# Mutational analysis of a minibinder against a Pucciniales secreted protein

The target is a secreted protein from Pucciniales, or possibly one domain of it.

Target sequence: MSFQVGKIYSLACLAALILSLPSSLKAGLEVKVFPNNKFCLVVPKYPNTKIGDSEYSGGTTVWCRRNITSQGSTGHFNDGFWTRANLSYPKMGVVQITGCINPYACDRLNPHDDGGQYDSNGGQSGSGNPAGSFCSPYGSYVQLIEPSARRACIRCCTNPADCDTSHDTQGCKAAIPGDYYGCE

Starting binder sequence: DARKRAAFREMFEKHKLPVTEEQLRTWSLDMLEFLFFERMGLSVDLKGGDGIDSDSYRAFEKEFKEAVARQ

Modelled complex:
Amino acid sequence: MSFQVGKIYSLACLAALILSLPSSLKAGLEVKVFPNNKFCLVVPKYPNTKIGDSEYSGGTTVWCRRNITSQGSTGHFNDGFWTRANLSYPKMGVVQITGCINPYACDRLNPHDDGGQYDSNGGQSGSGNPAGSFCSPYGSYVQLIEPSARRACIRCCTNPADCDTSHDTQGCKAAIPGDYYGCE
Amino acid sequence: DARKRAAFREMFEKHKLPVTEEQLRTWSLDMLEFLFFERMGLSVDLKGGDGIDSDSYRAFEKEFKEAVARQ
């Protein structure tokens, strides 16, 4: 009798916890795009971080508008993060927010950062950046923050093909067409 | 919660917007609100930043409050 009871219990407890989750539950970070300014965005986990420097396991979190939470959210934007924005429905199964931000309303951001992209479908494996992240509503998303341009955008899509991830270096205007006038 | 769901049912019926009984029963109230705006085709303009400055949202809020009161 040489099996270590502690190891067996640890594996059994972890397996039981995993198996008890509903199969439809998503485990990743949840972004939100709802009317009434109910939003949650992926941001770097640590202060003053460029988006590109956060793209590793454990390098990201979710922040929400004050009084809003989501799965995995850990903080709130200061009031006035969106300085001007529009929520719209460019087609059936697609919702987006496009507009201007105050990058200083979120201390996770580096205000001199040219920006970067988070999404649910990126990378060669298609697992997302951060992996497993998703949007409510619809499930798929593409999100860009361009702090130095004072610009941000997010699109959520039922069909992942409508959330094109190929414009990550071209910014919000290319990736998610919308109203961005006067951000600077 | 049950009164708010009944209010959404009334509003979907009044505006002749498609919704299922499963959606009305099981979706979160935030998802029902989202569905209402989507079906109505109501964009939201955030001109004052994080505040609510949309005429469409103010109109929704008024109608929803009145509908809840009728339940």

All structures and binding outcomes described here come from prediction, and none has been measured.

## Round 1: M31F/E33D

Both mutations lie in binder helix 3, where M31 packs against target F34 and P137, and E33 grazes target P35 and N36. M31F/E33D is predicted to leave the binder binding less tightly than the reference (the best design so far, here the starting one). The variant cannot be placed reliably on the target, so contacts offer no explanation, and neither mutation is kept.

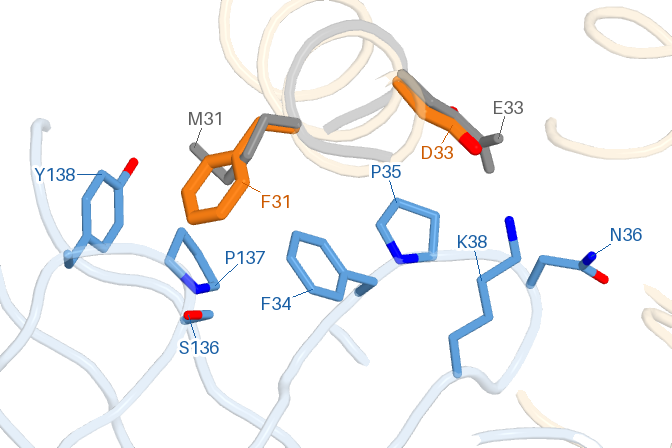
M31F/E33D laid onto the earlier design's pose near target F34, P35, N36 and P137, with old side chains gray, new ones orange and target residues blue. Dashes in these pictures mark polar contacts in a single prediction; the text counts only contacts that most of the models share.

## Round 2: S43T/K47G

Binder S43, in a loop, rests on target S88, while K47 in strand 1 only brushes target T83. When S43T/K47G is introduced, predicted binding improves, and the variant becomes the reference. T43 packs against target N86, and G47 lies lightly along target W82 to A85. Removing a long, little-used lysine may let the strand settle, although the two mutations are not tested separately.

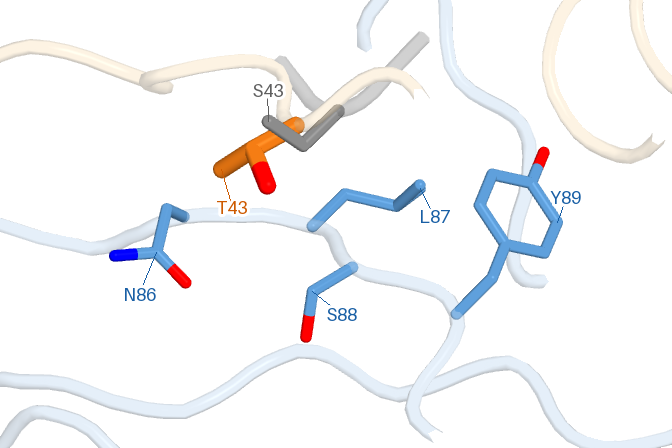
S43T beside target N86, L87, S88 and Y89.

## Round 3: L46E

In binder strand 1, L46 packs against target W82, A85 and I97 and pairs its backbone with that of A85. L46E rates as a loss for predicted binding and is discarded. The backbone pairing survives, but the side-chain packing disappears, and binder D45 now lies near the like-charged target D179. A carboxylate is probably a poor match for this nonpolar patch.

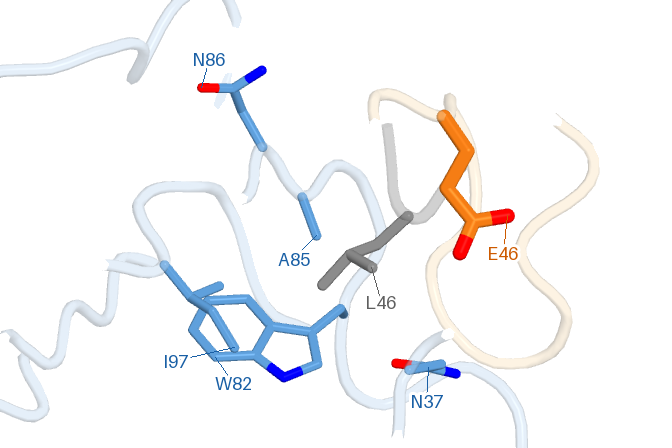
L46E near target W82, A85 and I97.

## Round 4: M31K/T43V

Binder M31 lies against target F34 and P137, and T43 against target N86. Engineered into the reference, M31K/T43V greatly loosens predicted binding and is not retained. V43 still meets N86, whereas K31 makes only glancing contact with methionine's former partners. A charge facing these nonpolar rings is the likelier cause, but loss of the threonine hydroxyl may contribute.

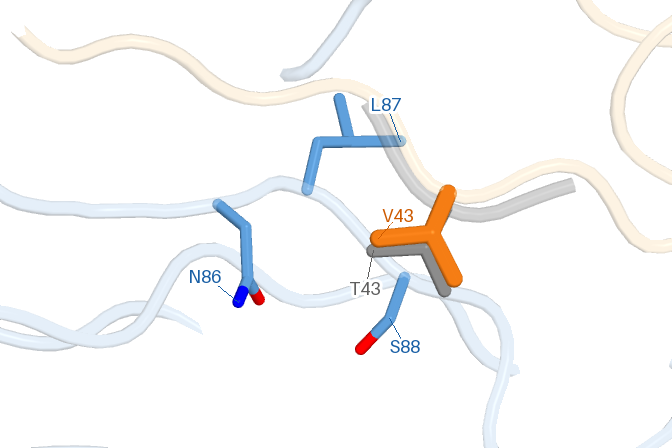
T43V beside target N86, L87 and S88.

## Round 5: E38Q/V44Y/D50H

Binder E38, in helix 3, packs on target Y89 and hydrogen-bonds to Y138. V44, in strand 1, touches target P35 and pairs with the L87 backbone. D50, in strand 2, lies against target D79 and makes backbone-mediated hydrogen bonds with N37, R65 and G80. E38Q/V44Y/D50H is strongly unfavorable for predicted binding and is dropped. No dependable model of the complex emerges, leaving the cause unresolved.

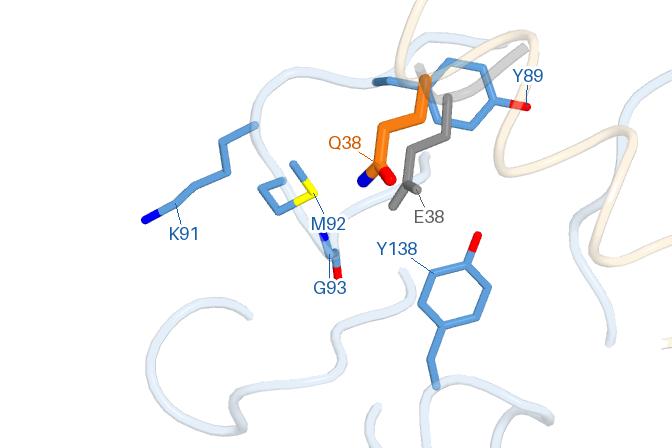
E38Q near target Y89, M92, G93 and Y138.

## Round 6: D30Q/E33Y/D45N

Binder D30, in helix 3, touches target F34, hydrogen-bonds to N36 and forms a salt bridge with K38. E33 rests on target N36, and D45 in strand 1 skims target A85 and N86. In simulations of the complex, the D30Q/E33Y/D45N variant is predicted to bind far less favorably than the reference, which stands. Its placement is too uncertain to interpret, although a neutral glutamine could not maintain the salt bridge.

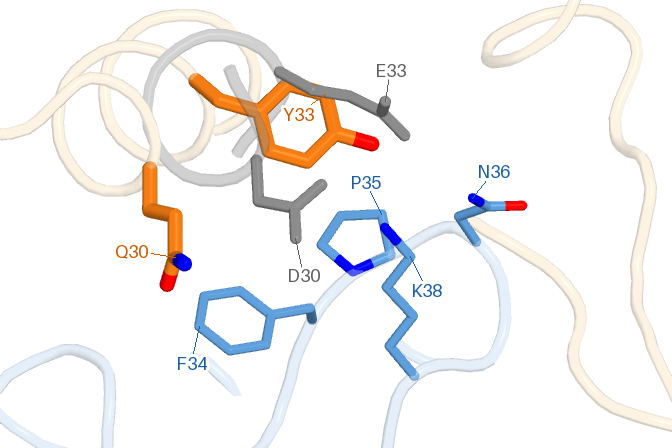
D30Q/E33Y near target F34, P35, N36 and K38.

## Round 7: F34D

Binder F34 projects from helix 3 against target F34, P35, Y89, V95, P137 and Y138. F34D is expected to leave the binder binding much more tightly, and it is carried forward. D34 gives up V95 and P137, keeps the other contacts and hydrogen-bonds to target Y89 and Y138. Binder W27 now reaches target P137, and E38 trades its bond to target Y138 for one to the G93 backbone. Although the site looks hydrophobic, its tyrosines appear to prefer a compact hydrogen-bonding partner to another ring.

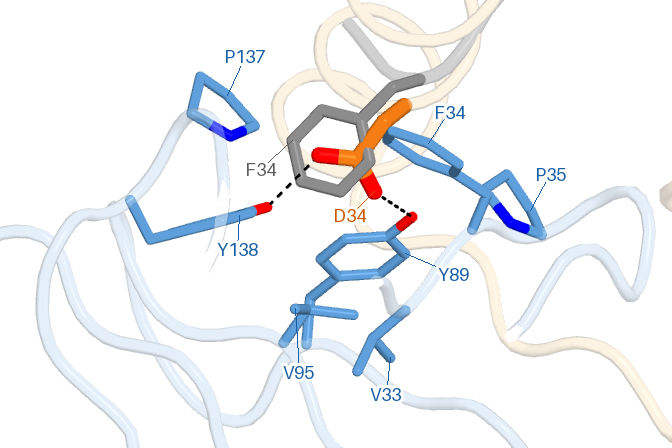
F34D among target F34, P35, Y89, V95, P137 and Y138.

## Round 8: M31A/L46G/G48F

Binder M31 now covers target F34, S136 and P137, and L46 packs against target N37, A85 and L87. G48, in strand 1, passes lightly over target W82 to R84. When M31A/L46G/G48F is introduced, predicted binding declines sharply, so the reference is unchanged. A31 reaches only P137, G46 keeps only its backbone pairing, and F48 rests on target T83. Binder G47, G49 and G51 lose backbone bonds. Stripping away nonpolar side chains and disturbing the strands could both matter.

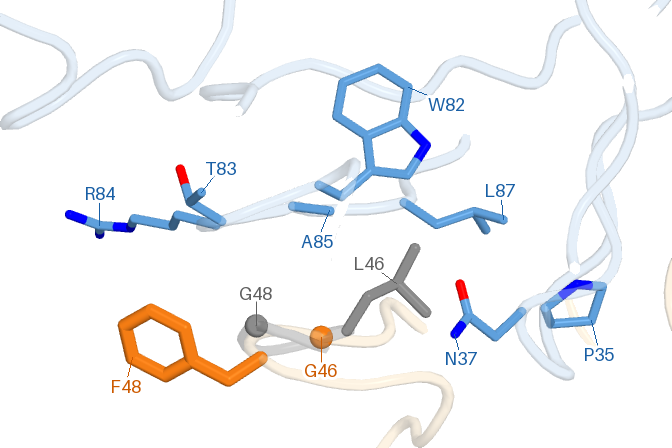
L46G/G48F near target N37, T83, A85 and L87.

## Round 9: D55E

Binder D55 sits in helix 4 and has no persistent contact with the target. D55E rates as neutral for predicted binding and is not adopted. E55 is equally detached, so lengthening the side chain while preserving its charge presumably leaves the interface undisturbed.

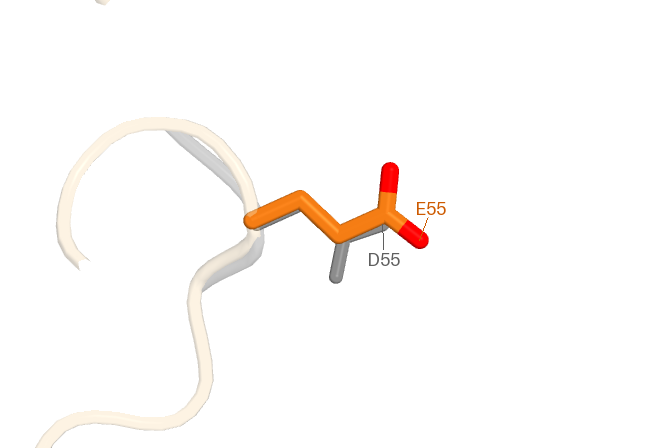
D55E, with no target residue close enough to be drawn.

## Round 10: D34S/L46F/G47E

Binder D34 hydrogen-bonds to target Y89 and Y138, L46 lies against target N37, A85 and L87, and G47 pairs with the A85 backbone. Engineered into the reference, D34S/L46F/G47E roughly preserves predicted binding and is not carried forward. S34 bonds to Y89 but loses Y138. F46 extends its packing to target P35 and I97, while E47 loses the pairing and only grazes target W82 and T83. Gains and losses may cancel.

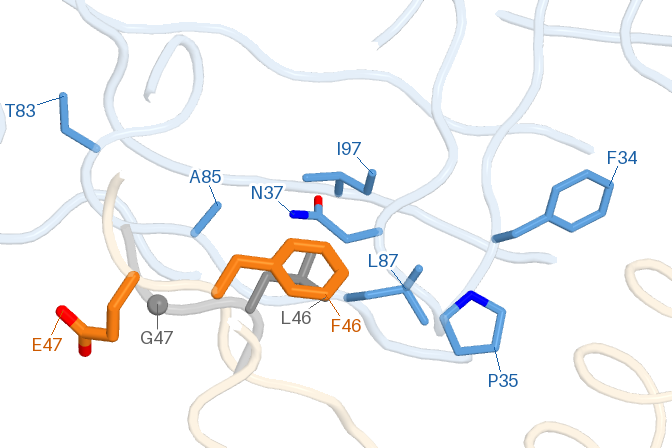
L46F/G47E near target P35, T83, A85, L87 and I97.

## Round 11: F37H/E38D/I52F

In binder helix 3, F37 packs against target P35 and Y89, and E38 contacts target Y89, M92 and the G93 backbone. I52, in strand 2, rests on target N36 and N37. F37H/E38D/I52F is markedly unfavorable for predicted binding and is discarded. All three positions keep their partners, D38 adds a hydrogen bond to target Y138, and F52 reaches P35. Despite a few losses elsewhere, the contacts do not explain so large a decline, though histidine's polarity may suit position 37 poorly.

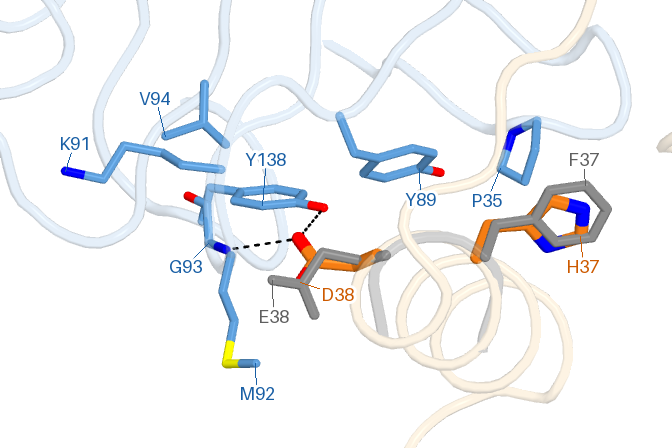
F37H/E38D near target P35, Y89, M92, G93 and Y138.

## Round 12: L46F/G51E/S56A

Binder L46 packs against target N37, A85 and L87, G51 in strand 2 bonds through its backbone to target N37, and S56 in helix 4 has no lasting contact. In simulations, the L46F/G51E/S56A variant is predicted to bind more favorably and becomes the reference. F46 adds target P35, while E51 and A56 make no stable contact. Binder G47 and G49 lose backbone pairing, but G48 pairs with target T83, V44 touches P35 and D45 bonds to N86. The larger ring plausibly fills the patch better, but it is never tested alone, and round 10 includes it without a net gain.

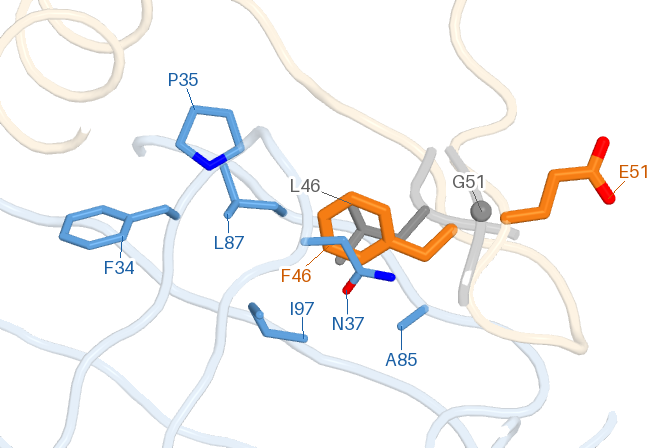
L46F/G51E near target P35, N37, A85 and L87.

## Round 13: D34F/D45N/D50H

Binder D34 hydrogen-bonds to target Y89 and Y138, and D45 to target N86. D50 lies against target R65 and D79 and bonds with N37 and G80. D34F/D45N/D50H is predicted to leave the binder binding much less tightly, and it is set aside. N45 keeps the N86 bond, but H50 disengages, and binder F34 recovers its original packing without the tyrosine hydrogen bonds. Reversing round 7 could account for much of the decline, with D50H possibly adding to it.

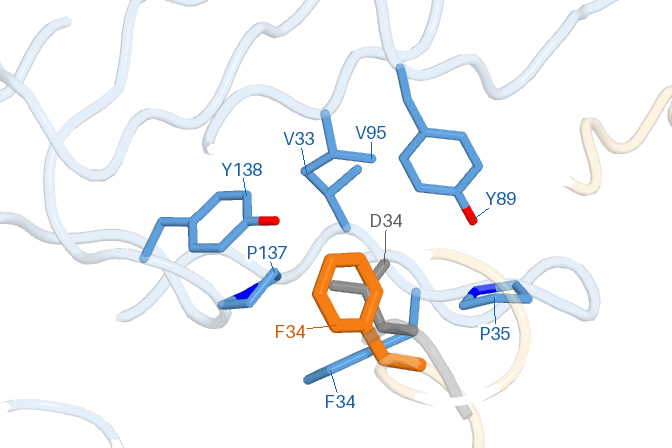
D34F among target F34, P35, Y89, V95, P137 and Y138.

## Round 14: T43Q

The binder loop residue T43 now rests on target S88. When T43Q is introduced, predicted binding holds about steady, and threonine is retained. Q43 keeps the S88 contact and adds a hydrogen bond to target N86. Such a bond may gain little if it merely replaces bonds to water.

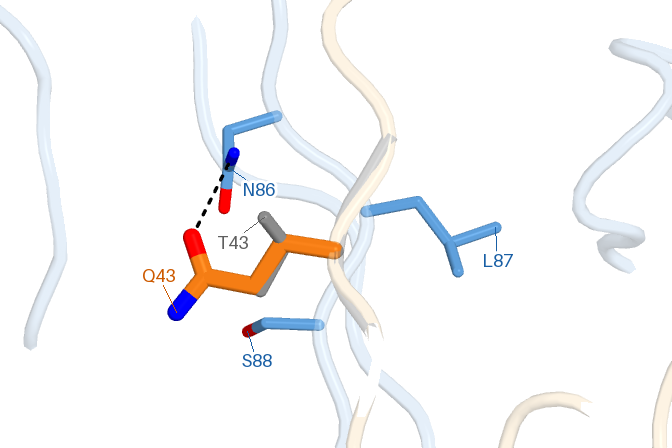
T43Q beside target N86, L87 and S88.

## Round 15: D34T

Binder D34 sits against target F34 and P35 and hydrogen-bonds to Y89 and Y138. D34T rates as roughly neutral for predicted binding, so aspartate stays. T34 still bonds to Y89 and also touches target P137, while binder E38 takes over bonding to Y138. A negative charge at position 34 therefore seems dispensable, provided a small polar side chain engages Y89.

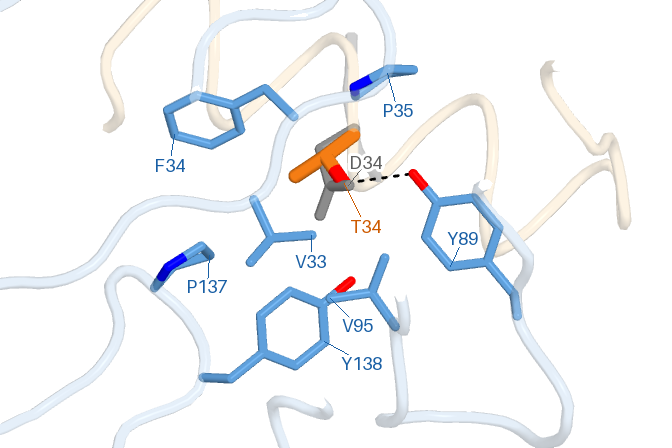
D34T near target F34, P35, Y89 and Y138.

## Round 16: D34A/L42F/I52L

Binder D34 engages target Y89 and Y138, the loop residue L42 skims target L87 and Y89, and I52 packs on target N36 and N37. Engineered into the reference, D34A/L42F/I52L substantially loosens predicted binding and is not kept. F42 remains peripheral, and L52 retains isoleucine's partners. A34 touches target F34 but bonds to Y89 only through its backbone, and binder V44 and F46 lose target P35. The missing polar side chain at position 34 is a plausible cause, though it is not isolated.

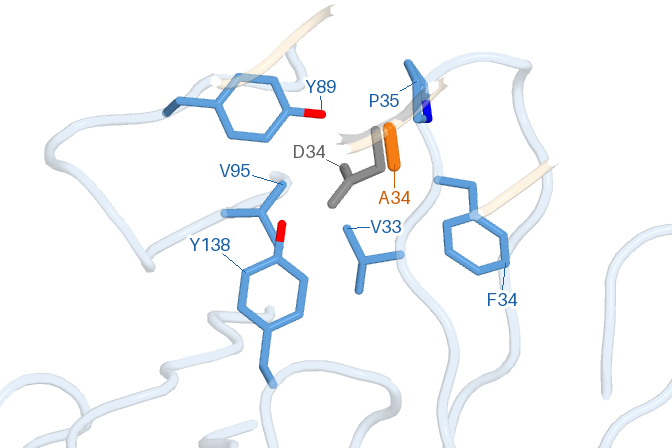
D34A near target F34, P35, Y89 and Y138.

## Round 17: F37N

Binder F37 lays its ring against target P35 and Y89. F37N is unfavorable for predicted binding, and phenylalanine is retained. N37 of the binder touches the same residues, but binder V44 and F46 lose contact with P35. The ring probably helps organize a nonpolar cluster around this proline, which a small amide cannot do.

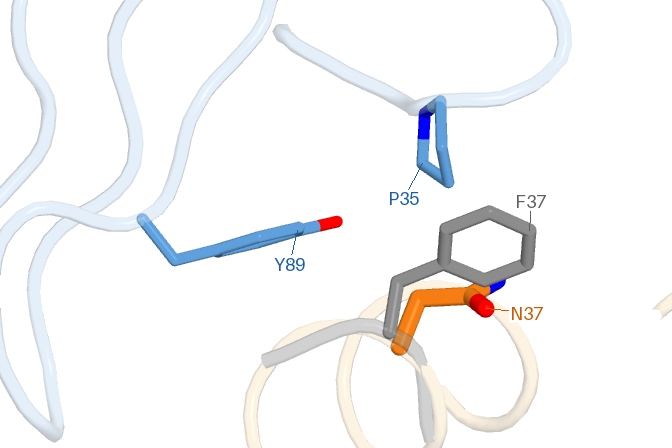
F37N beside target P35 and Y89.

## Final design and target preferences

The best design is the round 12 variant, carrying F34D/S43T/L46F/K47G/G51E/S56A. Its interface is modelled with confidence, and it is predicted to bind far better than the starting design.

Final binder sequence: DARKRAAFREMFEKHKLPVTEEQLRTWSLDMLEDLFFERMGLTVDFGGGDEIDSDAYRAFEKEFKEAVARQ

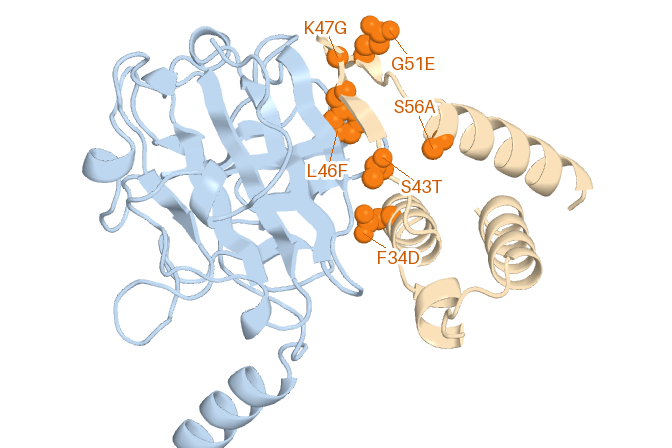
The whole final complex, with the target pale blue, the binder pale orange and side chains that differ from the start shown as orange spheres.

The predictions favor an interface carried by binder helix 3 and the strands that follow it. Position 34 is best served by a small polar side chain that hydrogen-bonds to target Y89: aspartate and threonine perform alike, and serine is tolerated alongside other mutations. Phenylalanine is favored at position 37, against target P35 and Y89. Position 46 calls for a large hydrophobic residue over target A85 and L87, with the surrounding strand paired to the target backbone.

On weaker evidence from combined mutations, the predictions also favor keeping M31 against target F34 and P137, D30 opposite target K38, E38 near target G93, and D50 by target N37 and G80. Positions 43 and 55 tolerate the polar replacements tested singly.

The models argue against phenylalanine and probably alanine at position 34, asparagine at 37, and glutamate or probably glycine at 46. Every variant that replaces M31 or puts histidine at 50 also fares worse in prediction, though always with other mutations present.